Design review of a minibinder against orotate phosphoribosyltransferase

The target, orotate phosphoribosyltransferase from Bdellovibrionales: MAMADTLIALGCVKFSPHEPFLYASGLKGPIYCDNRKILSHVAARELVAQLFTDMVKEWQSEGLEFDAVAGLATAGIPHATLLADRLKCPMIYIRSSAKEHGAKNQLEGDIKPGMRLLLIEDLVNQASSLEKACLAARQVETVPVGALAIVDYKMPQAIKILSNQGLVLKSLATFEDLVLAAERQQMFDQKAKDILMAWHNNPTQWSSDNSQRPT

The starting binder, 64 residues long: MRQFTDEEVEEIGREMDRYARRARRRGQGDQAVAALVKLAVALSQAGRLSAAHFIELHYVIKRN

This is the structural model for those sequences.
């Protein structure tokens, strides 16, 4: 709750339900979350590191065991670094793609078979990056044991993908948290909220509908 | 502009607690949390809070 209000107050989240954003995927959506602004705000960056630390310690009391944190390129890497520093644990990172001319695997660092990885991401929309990271990790015989994100949209397809990977994801804020925080801060009315929830329930159909009648 | 001292941040935290408790008794707890977060972010952006003080105030707000 308080983290979602913080992200809104920092200007990390923009809503445009009536003039949707065009995503790199080609799909349209009524929300844009850019947590990269956090890195420029020393206090906010430290807060994320502290909240992730608290989350890891609680999860460890519930049985989580890992050998290293692994930052997903690109936005997850800085947060993984800060978390690893607070935990005094090893860190690696996972590239978005393998270099064609260099090493074929996507994992960078001192990698050992059997190494258990806590994956760190900035934002989870469709979870394709987490899926690819899990596949890349297993290809070199490391073991993804969990994931953290600053924001998890909890999109239906992402939930399915993470379940298929056997990967538990914990987050500092969800899509619902962001919508409620923005509503508390009077950023939109009930009509806009209805549009946001409709998109969240079926983003592909929503995008198709808005390509033909974008109003 | 100078950062608040430890003592000043403690007083700000106590005032935030009092404000949030009063708002909860009036059924306005969620609005109070949102307002207090907005204030803490504004103070941080104005250079008035160290990272440690910002985190401290975040936990004060979160527990309400």

The site was mostly helical. It included target residues A2, M3, D5, T6, A9 and L10 near the N-terminus, H41 in a loop, the stretch from A43 to D54, and R184 and Q185. The binder faced it with helices 2 and 3. All structures and binding effects here are model predictions, and experiments might show otherwise.

The first variant was V33L+K38Y+F54D. Binder V33 had no steady contact, K38 grazed target A9, and F54 packed against target A43 and L47. Predicted binding was much weaker, with no reliable pose. Burying aspartate against that nonpolar patch was a plausible cause, though the other mutations may have contributed.

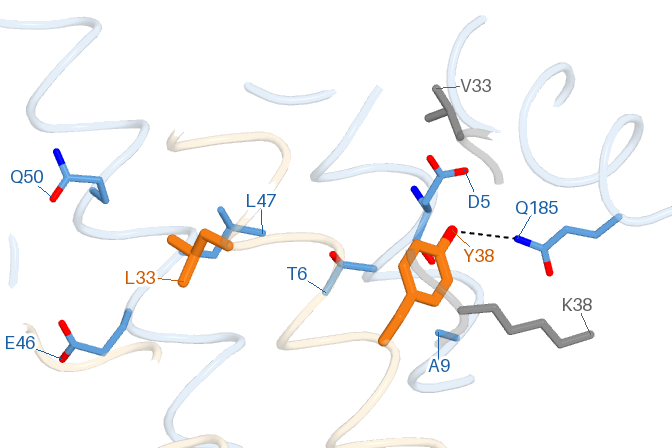
K38Y and V33L near target D5, T6, A9 and Q185, with old side chains gray, new ones orange and target residues blue. The close-ups each come from a single predicted structure, whose polar contacts are dashed; the text goes by what most predictions agree on, which may be fewer bonds.

In S44N+A51M+I55V, the original S44 brushed target A43, A51 sat against target A43 and E46, and I55 met target E46, L47 and Q50. Carrying these mutations, the binder was predicted to be far weaker than the starting design. It could not be placed confidently. Methionine may have crowded a close approach while valine left a gap.

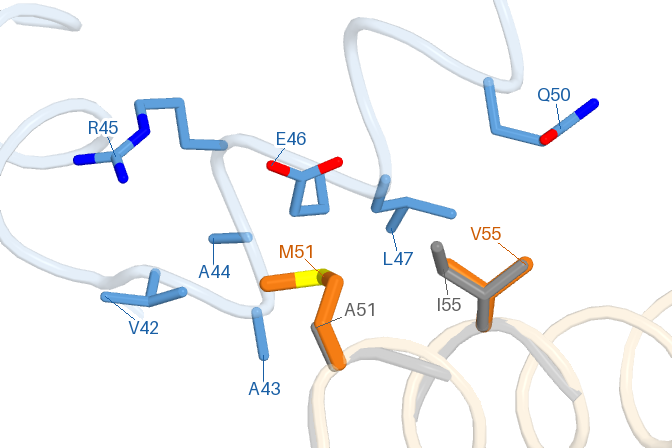
A51M and I55V overlaid on the earlier pose, near target A43, E46, L47 and Q50.

A51Y+I55R+Y59W changed the same two helix 3 positions along with Y59, which lay against target Q50 and L51 and hydrogen-bonded to target D54. The result was a much looser binder in the model, without a dependable pose. Three larger side chains on one face, one of them charged, were perhaps too much to accommodate.

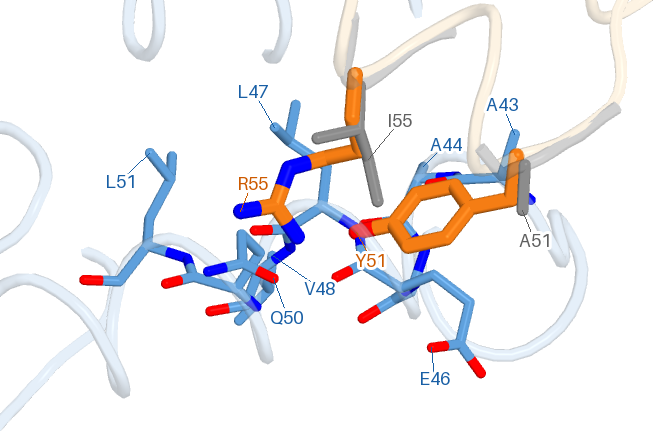
A51Y and I55R overlaid on the earlier pose, near target A43, E46, L47 and L51.

K38I+Y59R+K62S replaced that tyrosine and two lysines, K38 at the edge of target A9 and K62 just reaching target L51. The change greatly increased predicted affinity, and this became the working design. I38 packed against target Q185, R59 only skimmed target Q50 and D54, and S62 brushed target A2. Binder H58 lost target L51 but gained a hydrogen bond to target T6. Helix 3 may have settled more favorably, although no single mutation could be credited.

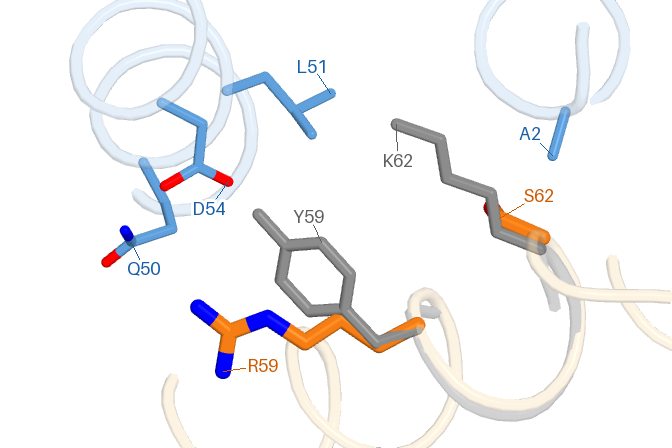
Y59R and K62S near target A2, Q50, L51 and D54.

V33L+A51E+R59Q altered V33, now lightly touching target A2 and D5, A51 beside target A43 and E46, and the new arginine. With these in place, the modelled target was engaged far worse than by the working design, and no pose was convincing. Glutamate at 51 would have added both bulk and a like charge beside target E46.

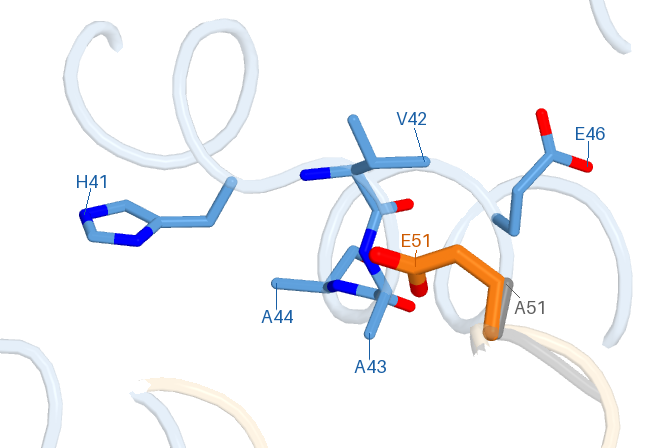
A51E overlaid on the earlier pose, near target A43 and E46.

V33F+V41I+H58I again changed V33, together with V41, which rested on target A9 and L10, and H58, which contacted target A2, T6 and L47. The computed association was strongly disfavored relative to the working design. F33 reached target M1, A2, D5 and R184, but I41 moved to target T6, binder V37 lost T6, and I58 kept only target L47. The new peripheral packing apparently could not offset the disturbed center and lost hydrogen bond.

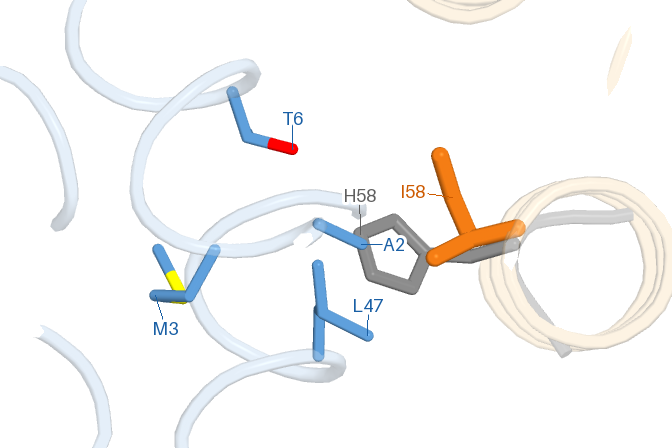
H58I near target A2, M3, T6 and L47.

In A34K+Q45D+F54R, the outgoing residues had packed against target R184 (A34), H41 (Q45), and A43 and L47 (F54). Binding was predicted to be much weaker, and the pose was uncertain. Lysine near target R184 could have been repelled, and arginine probably suited the nonpolar patch poorly.

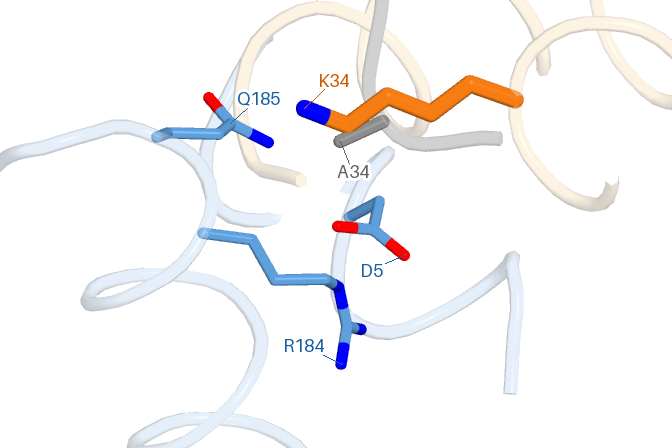
A34K overlaid on the earlier pose, near target D5, R184 and Q185.

Q31T+I38Y+A51F replaced Q31, which grazed target R184, I38 on target Q185, and A51 on target A43 and E46. This was probably a far weaker binder than the working design, as modelled. No trustworthy pose emerged. The failure of an uncharged ring at 51 suggested that size mattered there, although tyrosine at 38 was also suspect.

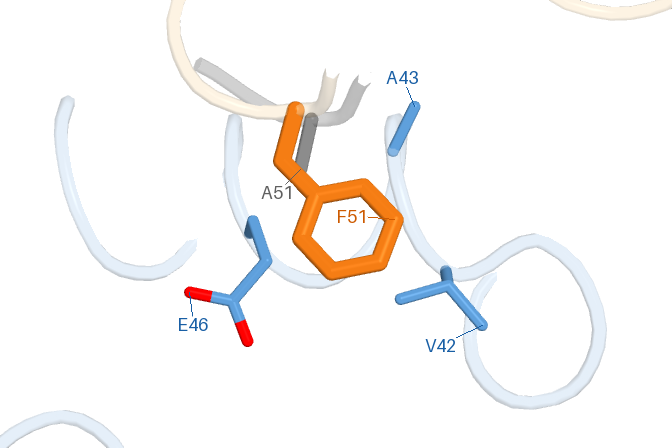
A51F near target V42, A43 and E46.

D30K+A51R+R59K changed D30, which lay against target R184, along with A51 by target E46 and R59 near target D54. The resulting binder was predicted to hold the target far more loosely and had no settled pose. Arginine at 51 might have paired with E46 but presumably lacked room, while lysine at 30 put two positive charges together.

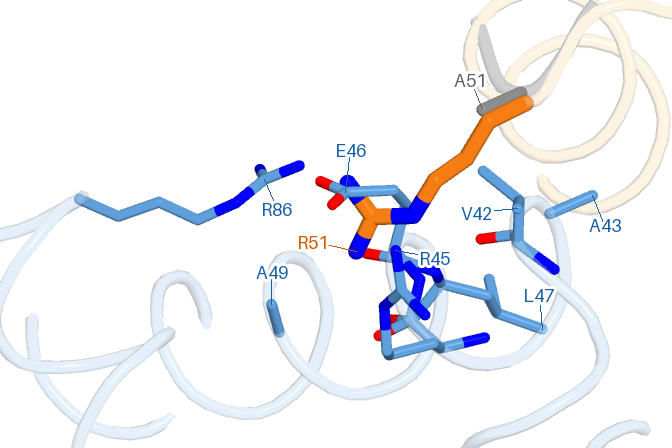
A51R overlaid on the earlier pose, near target A43, R45, E46 and L47.

V41I+S44A+A51R combined that arginine with changes to V41, on target A9 and L10, and S44, at the margin of target A43. These sharply decreased computed affinity and left the placement unresolved. The helix 2 changes were chemically mild, which pointed toward position 51, but isoleucine at 41 had also appeared in an earlier losing variant.

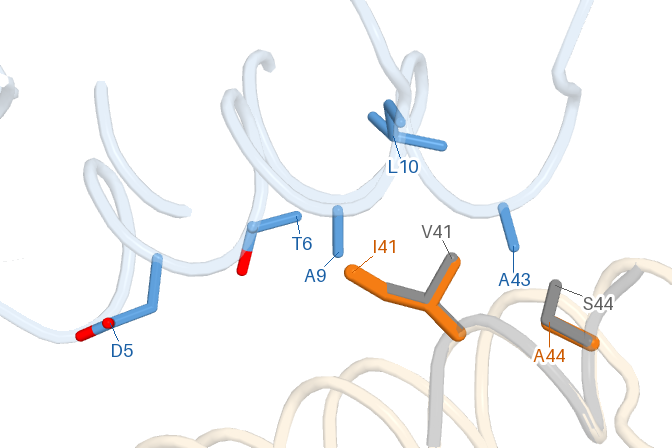
V41I and S44A overlaid on the earlier pose, near target T6, A9, L10 and A43.

D30Q+V41P+A51M changed the residues facing target R184, A9 and L10, and A43 and E46, respectively. Predicted engagement was far worse than for the working design, with no credible pose. Proline in the middle of helix 2 could have distorted it, and methionine again enlarged position 51.

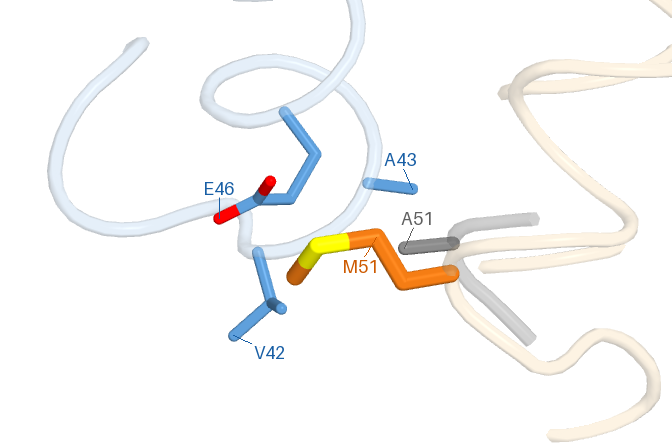
A51M overlaid on the earlier pose, near target V42, A43 and E46.

I38V+F54M+S62L replaced I38 on target Q185, F54 on target A43 and L47, and S62 near target A2. Association was heavily disfavored in the prediction, and the binder found no clear position. All three replacements were hydrophobic, so position 54 may have needed the shape of the ring as well as its nonpolar character.

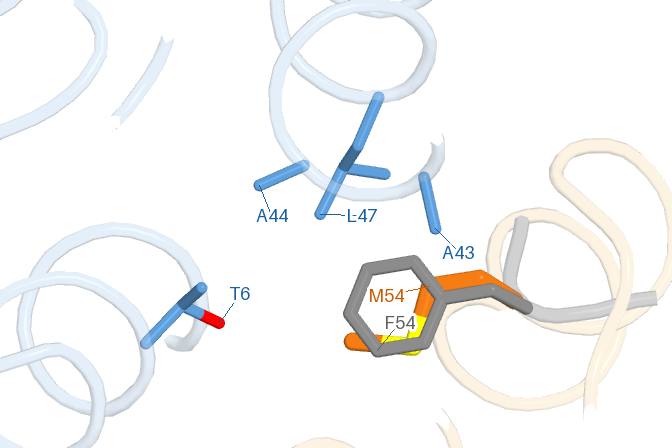
F54M near target T6, A43, A44 and L47.

D30Q+I38R+F54N removed the same phenylalanine, plus the side chains meeting target R184 and Q185. Modelled binding was much weaker, again without a reliable pose. Asparagine, small and polar, would likely have covered target A43 and L47 poorly.

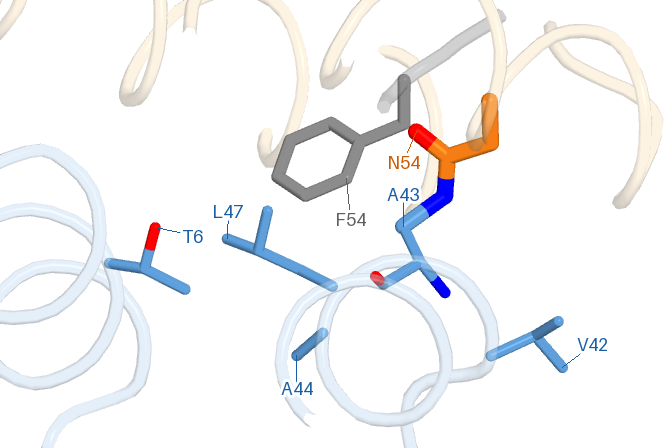
F54N near target T6, A43, A44 and L47.

D30W+A34Y+I55T replaced D30 and A34, both against target R184, and I55, against target E46, L47 and Q50. The model made this a far weaker binder than the working design and could not position it firmly. Two large rings may have crowded R184, while threonine offered L47 less nonpolar surface.

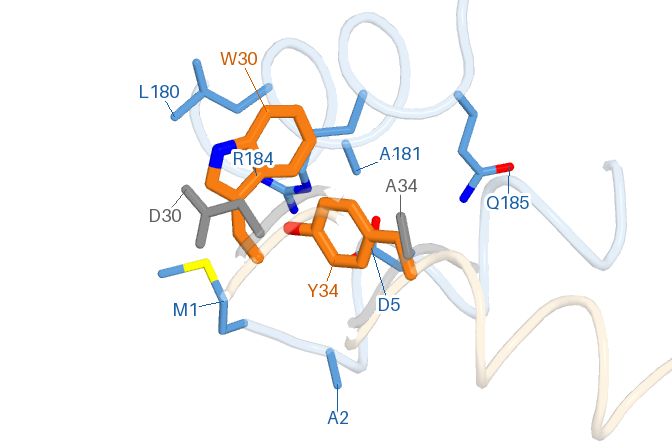
A34Y and D30W overlaid on the earlier pose, near target D5, R184 and Q185.

D30P+I38K+H58W changed D30 on target R184, I38 on target Q185, and H58, which packed against target A2 and L47 and hydrogen-bonded to T6. The result was a much tighter predicted binder and became the working design. W58 kept those contacts and added target M3 and L51. P30 still lay against R184, the restored K38 merely grazed target A9, and binder A34 took up Q185. The indole probably filled the nonpolar space better while retaining a hydrogen-bond donor, and proline may have suited the start of helix 2. Neither was tested alone.

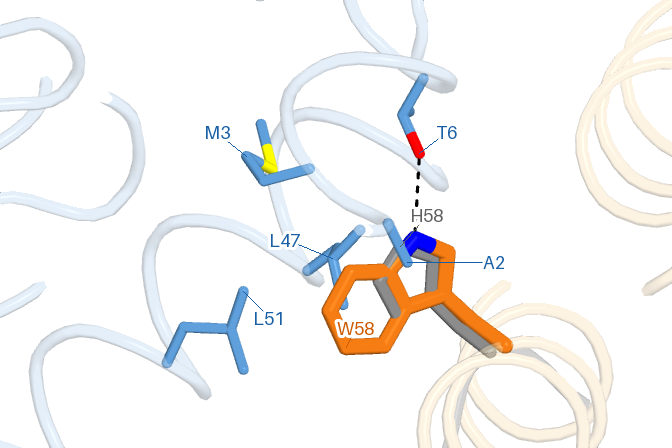
H58W near target A2, M3, T6, L47 and L51.

This design, D30P+H58W+Y59R+K62S relative to the start, was the best overall and was predicted to bind far better than the starting binder. Its interface was modelled confidently and included a salt bridge from binder R59 to target D54.

The final sequence: MRQFTDEEVEEIGREMDRYARRARRRGQGPQAVAALVKLAVALSQAGRLSAAHFIELWRVISRN

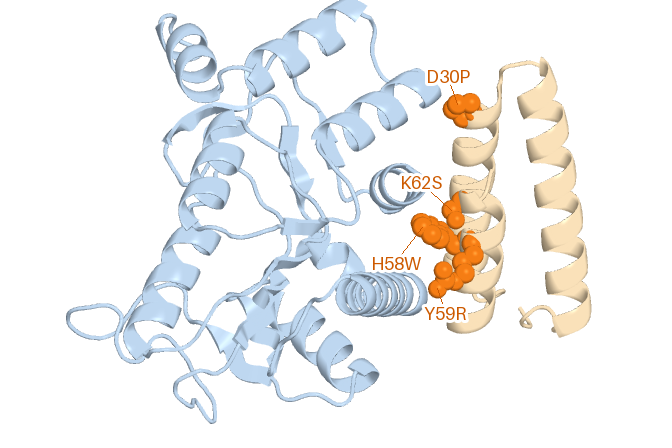
The final complex, with the target pale blue, the binder pale orange and side chains differing from the start as orange spheres.

The predictions favored a closely fitted nonpolar center around target A43 and L47. On binder helix 3, that meant a small alanine at 51, phenylalanine at 54, isoleucine at 55, and tryptophan at 58, spanning target A2, M3, L47 and L51 while hydrogen-bonding to T6. On helix 2, valines at 37 and 41 covered target D5, T6, A9 and L10. At the rim, the favored design had compact P30 and A34 by target R184 and Q185, Q45 on target H41, and R59 opposite target D54. Position 38 accepted either lysine or isoleucine.

Every variant that enlarged binder position 51 or replaced F54, I55 or V41 fared far worse in the predictions, as did those placing lysine or bulky rings at 30 or 34. Because mutations always came in threes, these remained patterns rather than isolated effects, with the most repeated warnings being against bulk at 51 and loss of the ring at 54.